# Mutating a minibinder against a LysR family regulator

The target is a LysR family transcriptional regulator from Bacillota.

Target sequence: MEIRVLRYFIAVVQEGSISAAAKFLHLSQPTLSRQLRELEEELGVVLFDRGNRYITLTEKGAFFSSAST

Starting binder sequence: NDFSDDEEDEELNERLKKELVRLAFALLDSIDNGDSRRTIRRHLNRLRSFADAVIALRIPMSPGLRLAMIAYPATVRFYREANQ

Co-folded model of the target and the binder:
């Protein structure tokens, strides 16, 4: 797993959307989306939901679940 | 916030998100540069301390801020797995 994919994740957080992050990173949106999906698979979490602006986290990614409830 | 509307909360959330992003990128840069374990740990501790401070505020978190708060545990996990 490459740390570059973490940079992509942080860029999405910074820009507020995958589309804006792709522009920031000089990547196509499909390329960025694929890399983020690979990150989710590696971490065992769901970070992004295409049909929902709210992010669903698994137990491994639920660092802040107590803050949201 | 007692009388703040969503715009004030959103502005605070945005500022906190930006600082978490800055600290996360600084940590990732330190790792990519091959900095010492001590230097990388200092970056990890700074990110963790700020994330803890955000939690201590007990404010509603926007989706963006919640994502930003994942940066510390995600980076720790990658770093630990890469170094066994």
């Amino acid at each position: 797993m490459e740390i570059r994919v973490l940079r992509y994740f942080i860029a999405v957080v910074q820009e507020g959307s995958i589309s804006a992050a792709a522009k920031f990173l000089h990547l196509s949106q499909p390329t960025l989306s694929r890399q983020l999906r690979e990150l989710e698979e590696e971490l065992g979490v769901v970070l992004f939901d295409r049909g929902n602006r709210y992010i669903t986290l698994t137990e491994k990614g639920a660092f802040f679940s107590s803050a949201s409830t | 916030n007692d009388f703040s509307d969503d715009e004030e909360d959103e502005e605070l959330n945005e500022r906190l998100k930006k600082e978490l992003v800055r600290l996360a990128f600084a940590l990732l840069d330190s790792i990519d540069n091959g900095d010492s374990r001590r230097t990388i740990r200092r970056h990890l501790n700074r990110l963790r301390s700020f994330a803890d401070a955000v939690i201590a505020l007990r404010i509603p978190m926007s989706p963006g801020l919640r994502l930003a708060m994942i940066a510390y545990p995600a980076t720790v996990r990658f770093y630990r797995e890469a170094n066994q």

All structures and binding outcomes described here come from computational prediction, not from experiment.

## F78L

F78L is predicted to be neutral. In helix 3 of the binder, F78 rests against target M1 and L6, and leucine reaches the same residues. An aliphatic side chain apparently covers this nonpolar patch as well as a ring does. The starting design remains the template, the best design so far, against which each mutant is built and judged.

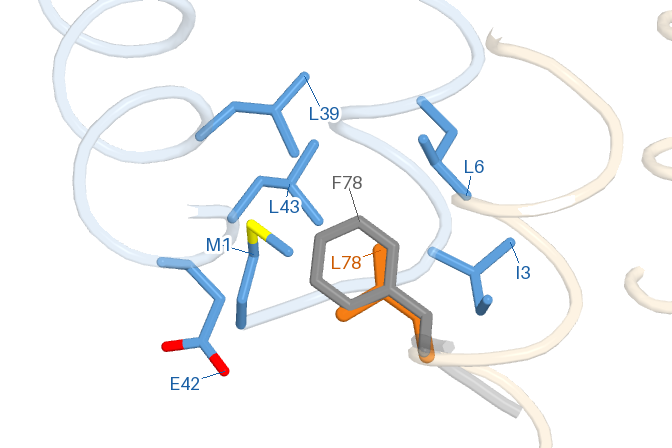
F78L beside target M1, I3, L6 and L43, with the old side chain in gray, the new one in orange and target residues in blue. These views use one predicted model apiece and draw its polar contacts as dashes; the description keeps to bonds found in a majority of the models.

## F25Y/I70V/Y72L

Predicted affinity falls with F25Y/I70V/Y72L. In the template, F25 of helix 1 lies against target R7 and I10, I70 of helix 3 meets target F9 and L57, and Y72 has no lasting contact. The mutant cannot be placed reliably on the target. An added hydroxyl at 25 or a shorter side chain at 70 could spoil the nonpolar fit, but the effects cannot be separated.

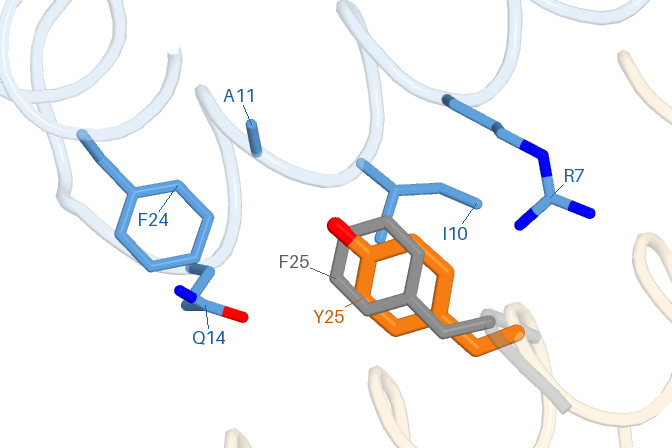
F25Y near target R7, I10, A11 and Q14.

## F25Y/P63W/L67F

F25Y/P63W/L67F is predicted to destabilize the complex severely. Besides the tyrosine at 25, it puts large rings in helix 3, where binder P63 touches target Y54 and binder L67 fits against target F48 and I55. Crowding is plausible, although no dependable binding mode emerges to test the idea.

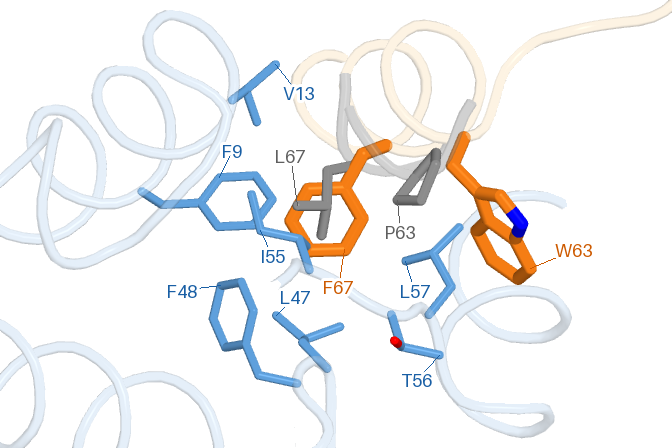
L67F and P63W near target F9, F48, I55 and L57.

## A71G/R77S/F78L

With A71G/R77S/F78L, predicted affinity drops sharply, and the binder's position becomes uncertain. Binder A71 only grazes target F9 and I10, while R77 leans on target L43 and hydrogen-bonds to its backbone. Serine probably cannot reach as far, and glycine tends to weaken helices. Since F78L alone is tolerated, suspicion falls on the other mutations or on the combination.

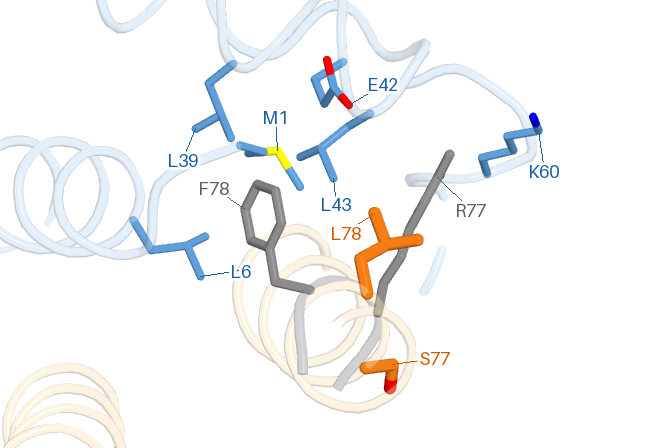
F78L and R77S near target M1, L6 and L43, with the mutant superimposed on the template's pose.

## K17N/L67I/A74R

The K17N/L67I/A74R mutant is predicted to bind much worse, with no well-defined placement. K17 in helix 1 touches target V13 and hydrogen-bonds to its backbone, which the shorter asparagine may not manage. In helix 3, isoleucine changes the shape presented to target F48 and I55, and a long, charged arginine replaces an alanine that skims target L6 and L43. Any of these could contribute.

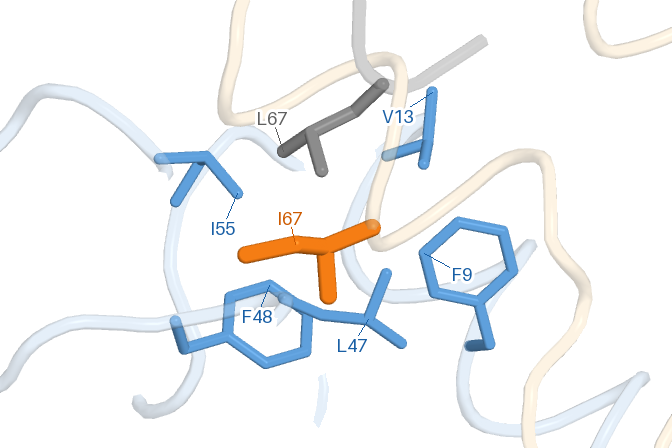
L67I near target F48 and I55, with the mutant overlaid on the template's pose.

## D32E/L67N/I70S

D32E/L67N/I70S is predicted to be strongly deleterious, and its interface is unresolved. Glutamate preserves the charge with which binder D32 pairs with target R7. The other mutations put polar groups where L67 and I70 cover target F48, I55, F9 and L57. Loss of this hydrophobic cover is the likeliest explanation.

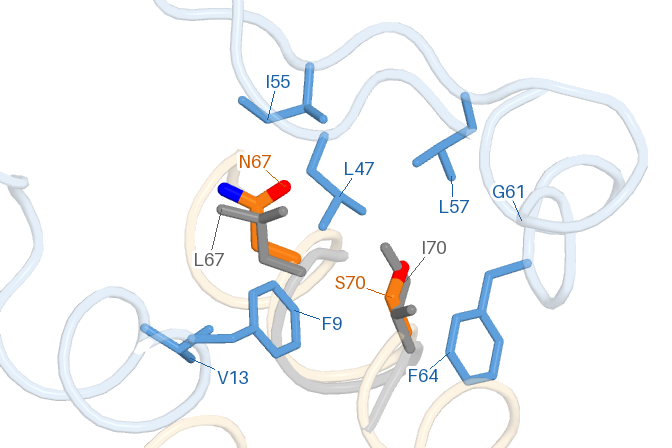
L67N and I70S near target F9, I55 and L57, with the mutant superimposed on the template's pose.

## D29E/L67A/Y72L

Predicted affinity decreases for D29E/L67A/Y72L. The salt bridge from binder D29 to target R7 disappears even though glutamate keeps the charge. A67 meets target L57 instead of F48 and I55, and the previously unengaged position 72 reaches target F9 and I10.

The binder shifts as a whole. Its L28, A68 and T75 gain target I10, V13 and L39, respectively, while its I70, R77 and F78 lose F9, L43 and L6. The new contacts apparently do not repay those surrendered.

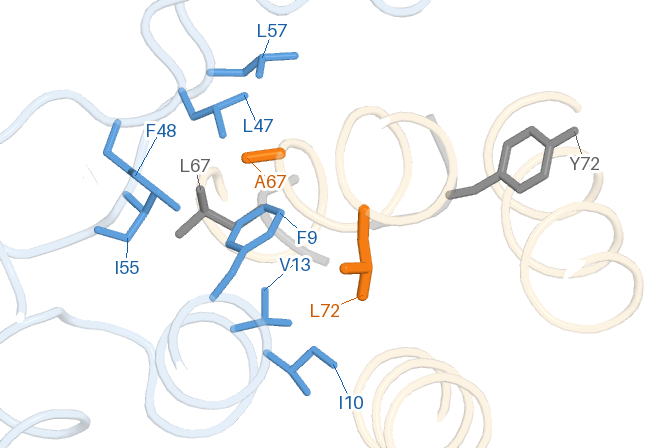
L67A and Y72L near target F9, I10, I55 and L57.

## F25Y/D32N/M69F

For F25Y/D32N/M69F, a large decrease in affinity is predicted, and no trustworthy arrangement is found. Asparagine removes the charge that binder D32 offers target R7, while M69 has no persistent target contact to lose. Every mutant carrying F25Y so far fares poorly, which casts doubt on a hydroxyl near target R7 and I10, but the mutation never appears alone.

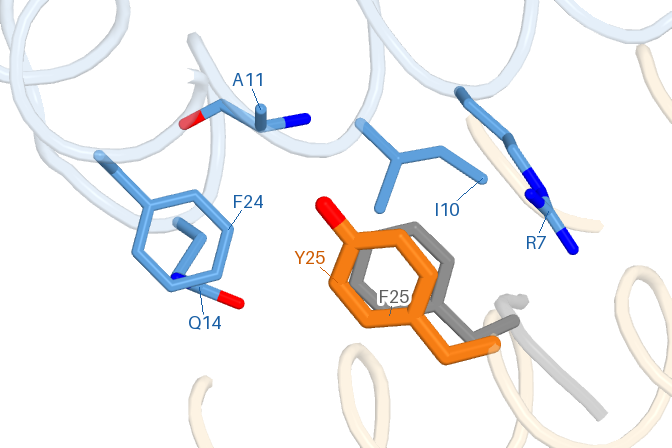
F25Y beside target R7, I10, A11 and Q14.

## I70L/P73V/E81L

I70L/P73V/E81L leaves predicted affinity essentially unchanged, and the template is retained. Leucine at 70 keeps target F9 and exchanges L57 for F64. Valine at 73 only brushes target F63, which the proline contacts more fully, and position 81 stays unengaged. Binder A71 settles against target F9. This part of helix 3 seems to accept some reshaping when position 70 stays large and hydrophobic.

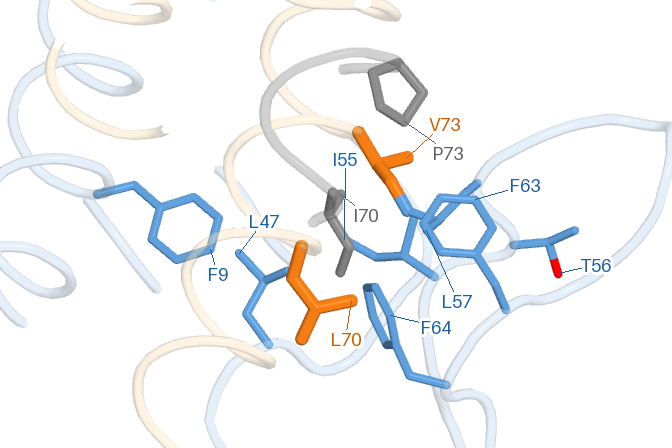
I70L and P73V near target F9, L57, F63 and F64.

## V21R

On its own, V21R is predicted to destabilize the complex greatly. V21 in helix 1 nestles among target I10, V13 and Q14, and with arginine there the binder has no reliable placement. The site probably suits a compact, nonpolar side chain and cannot house a long, charged one, although size and charge are not tested separately.

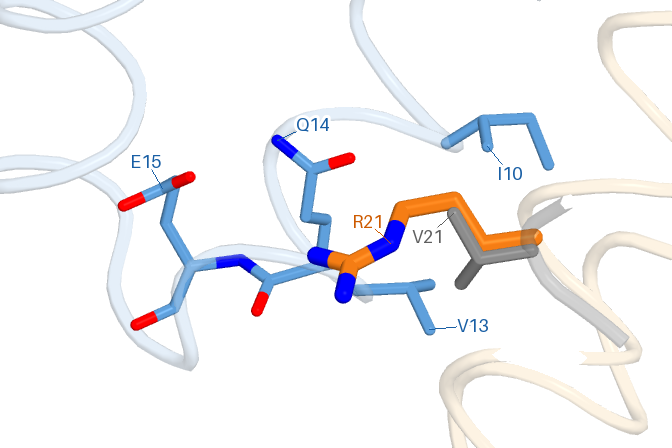
V21R near target I10, V13 and Q14, with the mutant overlaid on the template's pose.

## A24Y/A68L/F78W

A24Y/A68L/F78W is predicted to bind worse. Tyrosine at 24 keeps the alanine's contact with target I10. Leucine at 68 engages target I10 and V13, where alanine only skims V13. Tryptophan at 78 retains target M1 but trades L6 for I3.

The added bulk may be what displaces the binder. Its F25, A71 and T75 pick up target A11, F9 and L6, but V21, I70 and R77 let go of V13, F9 and L43, respectively.

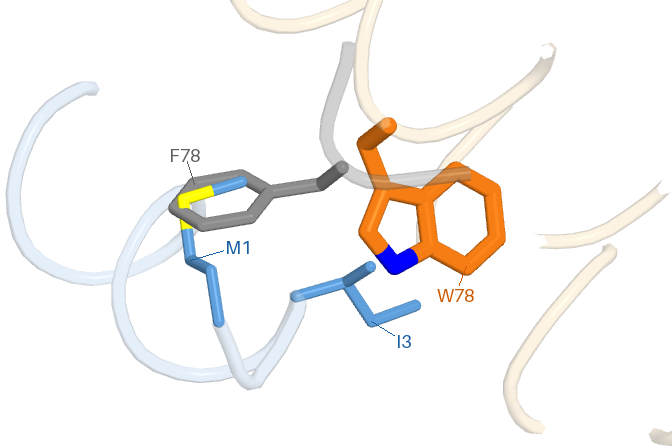
F78W near target M1 and I3, with the template binder superimposed on the mutant's pose.

## D29I/R77I/F78H

Predicted affinity falls steeply with D29I/R77I/F78H, leaving the binding geometry in doubt. Isoleucine can form neither the salt bridge from binder D29 to target R7 nor the side-chain hydrogen bond from binder R77 to the target L43 backbone. Histidine brings a more polar ring to target M1 and L6. The share of each mutation is unknown.

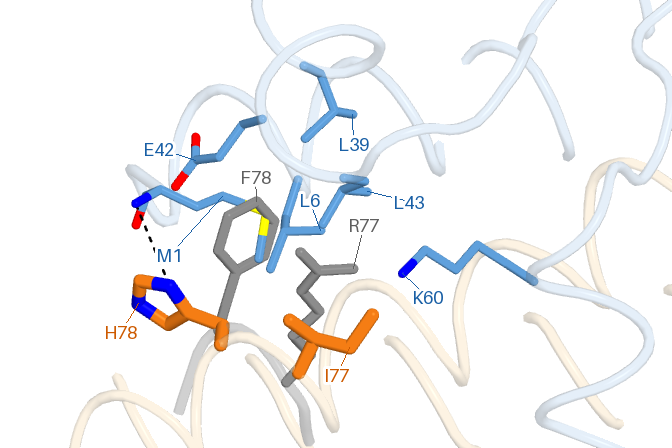
F78H and R77I near target M1, L6, E42 and L43.

## P73R

P73R is predicted to stabilize the complex, and this mutant becomes the template. The proline in helix 3 touches target F63, whereas the arginine has no lasting partner. Binder A71 gains target F9, while A24, L67 and R77 lose target I10, F48 and L43, respectively.

These contacts do not explain the gain. Replacing proline may relax the helix, but the mutant containing P73V also removes it and gains the A71 contact, with no predicted benefit. Arginine's greater helix propensity might account for the difference.

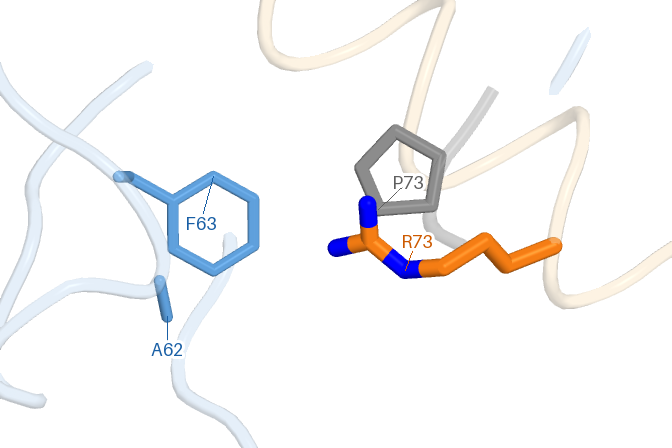
P73R near target A62 and F63.

## D6Q/F25E/D29W

Against the new template, D6Q/F25E/D29W is predicted to be deleterious. Binder position 6 is unengaged before and after. F25 now spans target R7, I10 and A11, of which glutamate keeps only I10, and tryptophan at 29 replaces the salt bridge to R7 with a glancing touch. Binder L28 also loses its side-chain contact and backbone hydrogen bond to R7. Release of this arginine probably outweighs a new contact between binder L67 and target V13.

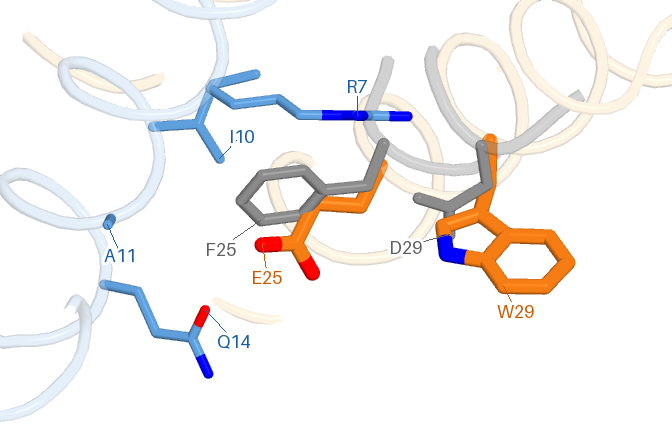
F25E and D29W near target R7, I10 and A11.

## K17R/P63R/A82L

Predicted affinity rises with K17R/P63R/A82L, and these mutations are carried forward alongside P73R. Arginine at 17 preserves the lysine's contact and hydrogen bond with target V13 and adds a hydrogen bond to the backbone of target Q14. P63, which in the template lies against target I55, gives way to an arginine that only grazes I55 and L57. Position 82 remains unengaged.

A guanidinium group is well suited to bridging neighboring carbonyls, making K17R an attractive explanation, but no mutant isolates it.

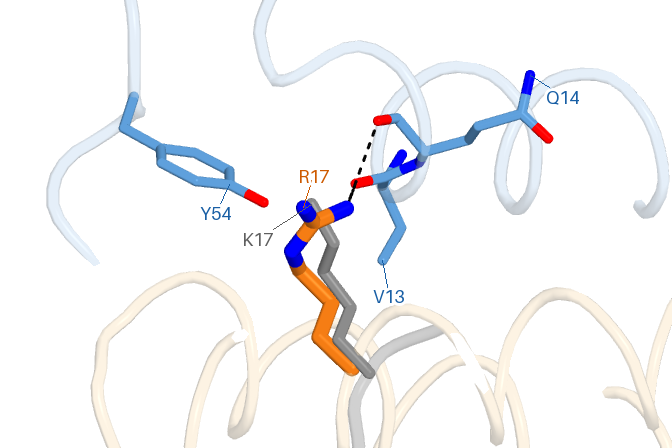
K17R near target V13, Q14 and Y54.

## D32E

D32E makes no appreciable difference to predicted affinity, so the template keeps its aspartate. Glutamate maintains the salt bridge to target R7, and its longer side chain also touches target I3. Either acid appears to serve here, which supports attributing the earlier D32E/L67N/I70S result mainly to the mutations in helix 3.

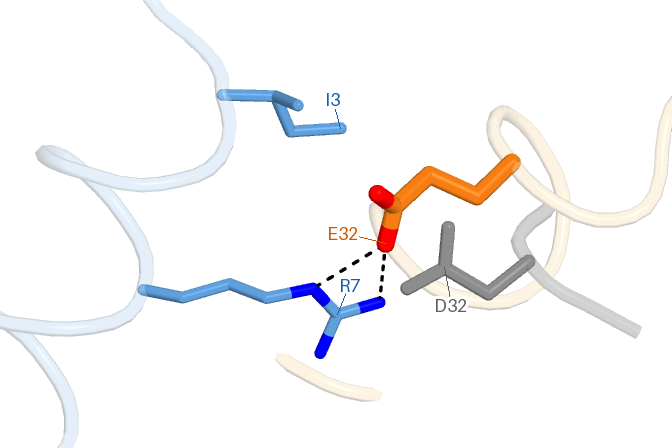
D32E beside target I3 and R7.

## F25I/R66I/A68L

F25I/R66I/A68L is predicted to bind far worse, and no convincing complex emerges. Isoleucine lacks the broad ring that F25 lays across target R7, I10 and A11. R66I shortens a side chain resting on target L57, and A68L adds bulk beside target V13. All the replacements are hydrophobic, suggesting that nonpolar character cannot make up for an unsuitable shape.

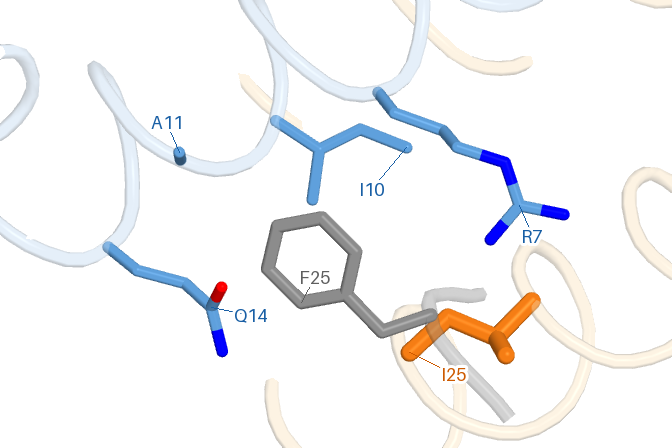
F25I near target R7, I10, A11 and Q14.

## N45D

The predicted effect of N45D is neutral, and the template stands. Position 45 lies in helix 2 of the binder, where neither asparagine nor aspartate steadily engages the target. The added charge is presumably too distant to matter.

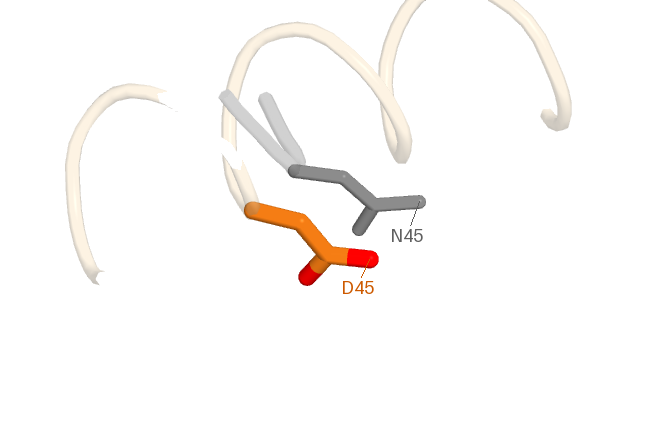
N45D, with no target residue close enough to be drawn.

## The K17R/P63R/P73R/A82L design

The best design overall carries K17R/P63R/P73R/A82L. It is predicted to bind far better than the starting design, and its interface is modelled with confidence.

Final binder sequence: NDFSDDEEDEELNERLRKELVRLAFALLDSIDNGDSRRTIRRHLNRLRSFADAVIALRIPMSRGLRLAMIAYRATVRFYRELNQ

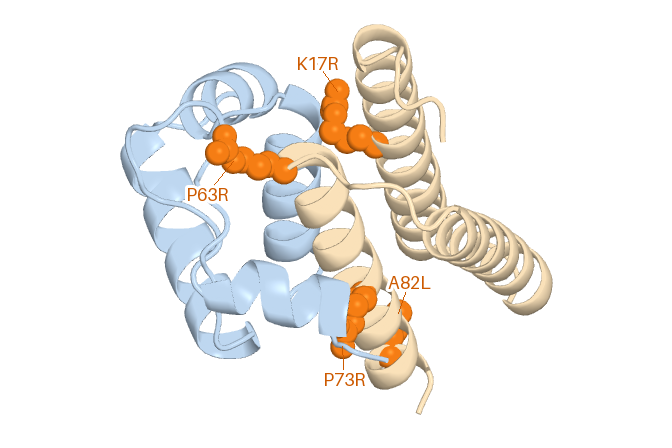
The whole final complex, with the target in pale blue, the binder in pale orange and side chains that differ from the start as orange spheres.

## What the target asks of a binder

The predictions favor a binder whose helix 1 follows the target helix running from I3 to Q14. Position 21 suits a compact nonpolar residue among target I10, V13 and Q14. Phenylalanine at 25 covers R7, I10 and A11, and leucine at 28 covers I3, L6 and R7. Acids at binder 29 and 32 pair with target R7, with either aspartate or glutamate accepted at 32. A long hydrogen-bond donor at 17, arginine in the best design, reaches the target backbone at V13 and Q14.

Helix 3 supplies mostly nonpolar contacts. Binder R66 and L67 rest on target L57, I70 on F9 and L47, A71 on F9, T75 on L6, and F78 on I3 and L6. Leucine is tolerated at 70 and 78 in the starting background. Arginine is favored over proline at 73, despite having no steady target partner.

The clearest thing to avoid is arginine at 21. On the less direct evidence of combined mutations, the predictions also disfavor replacing F25, disrupting the salt bridges to target R7, putting small or polar residues at 67 and 70, and adding bulk that displaces the binder.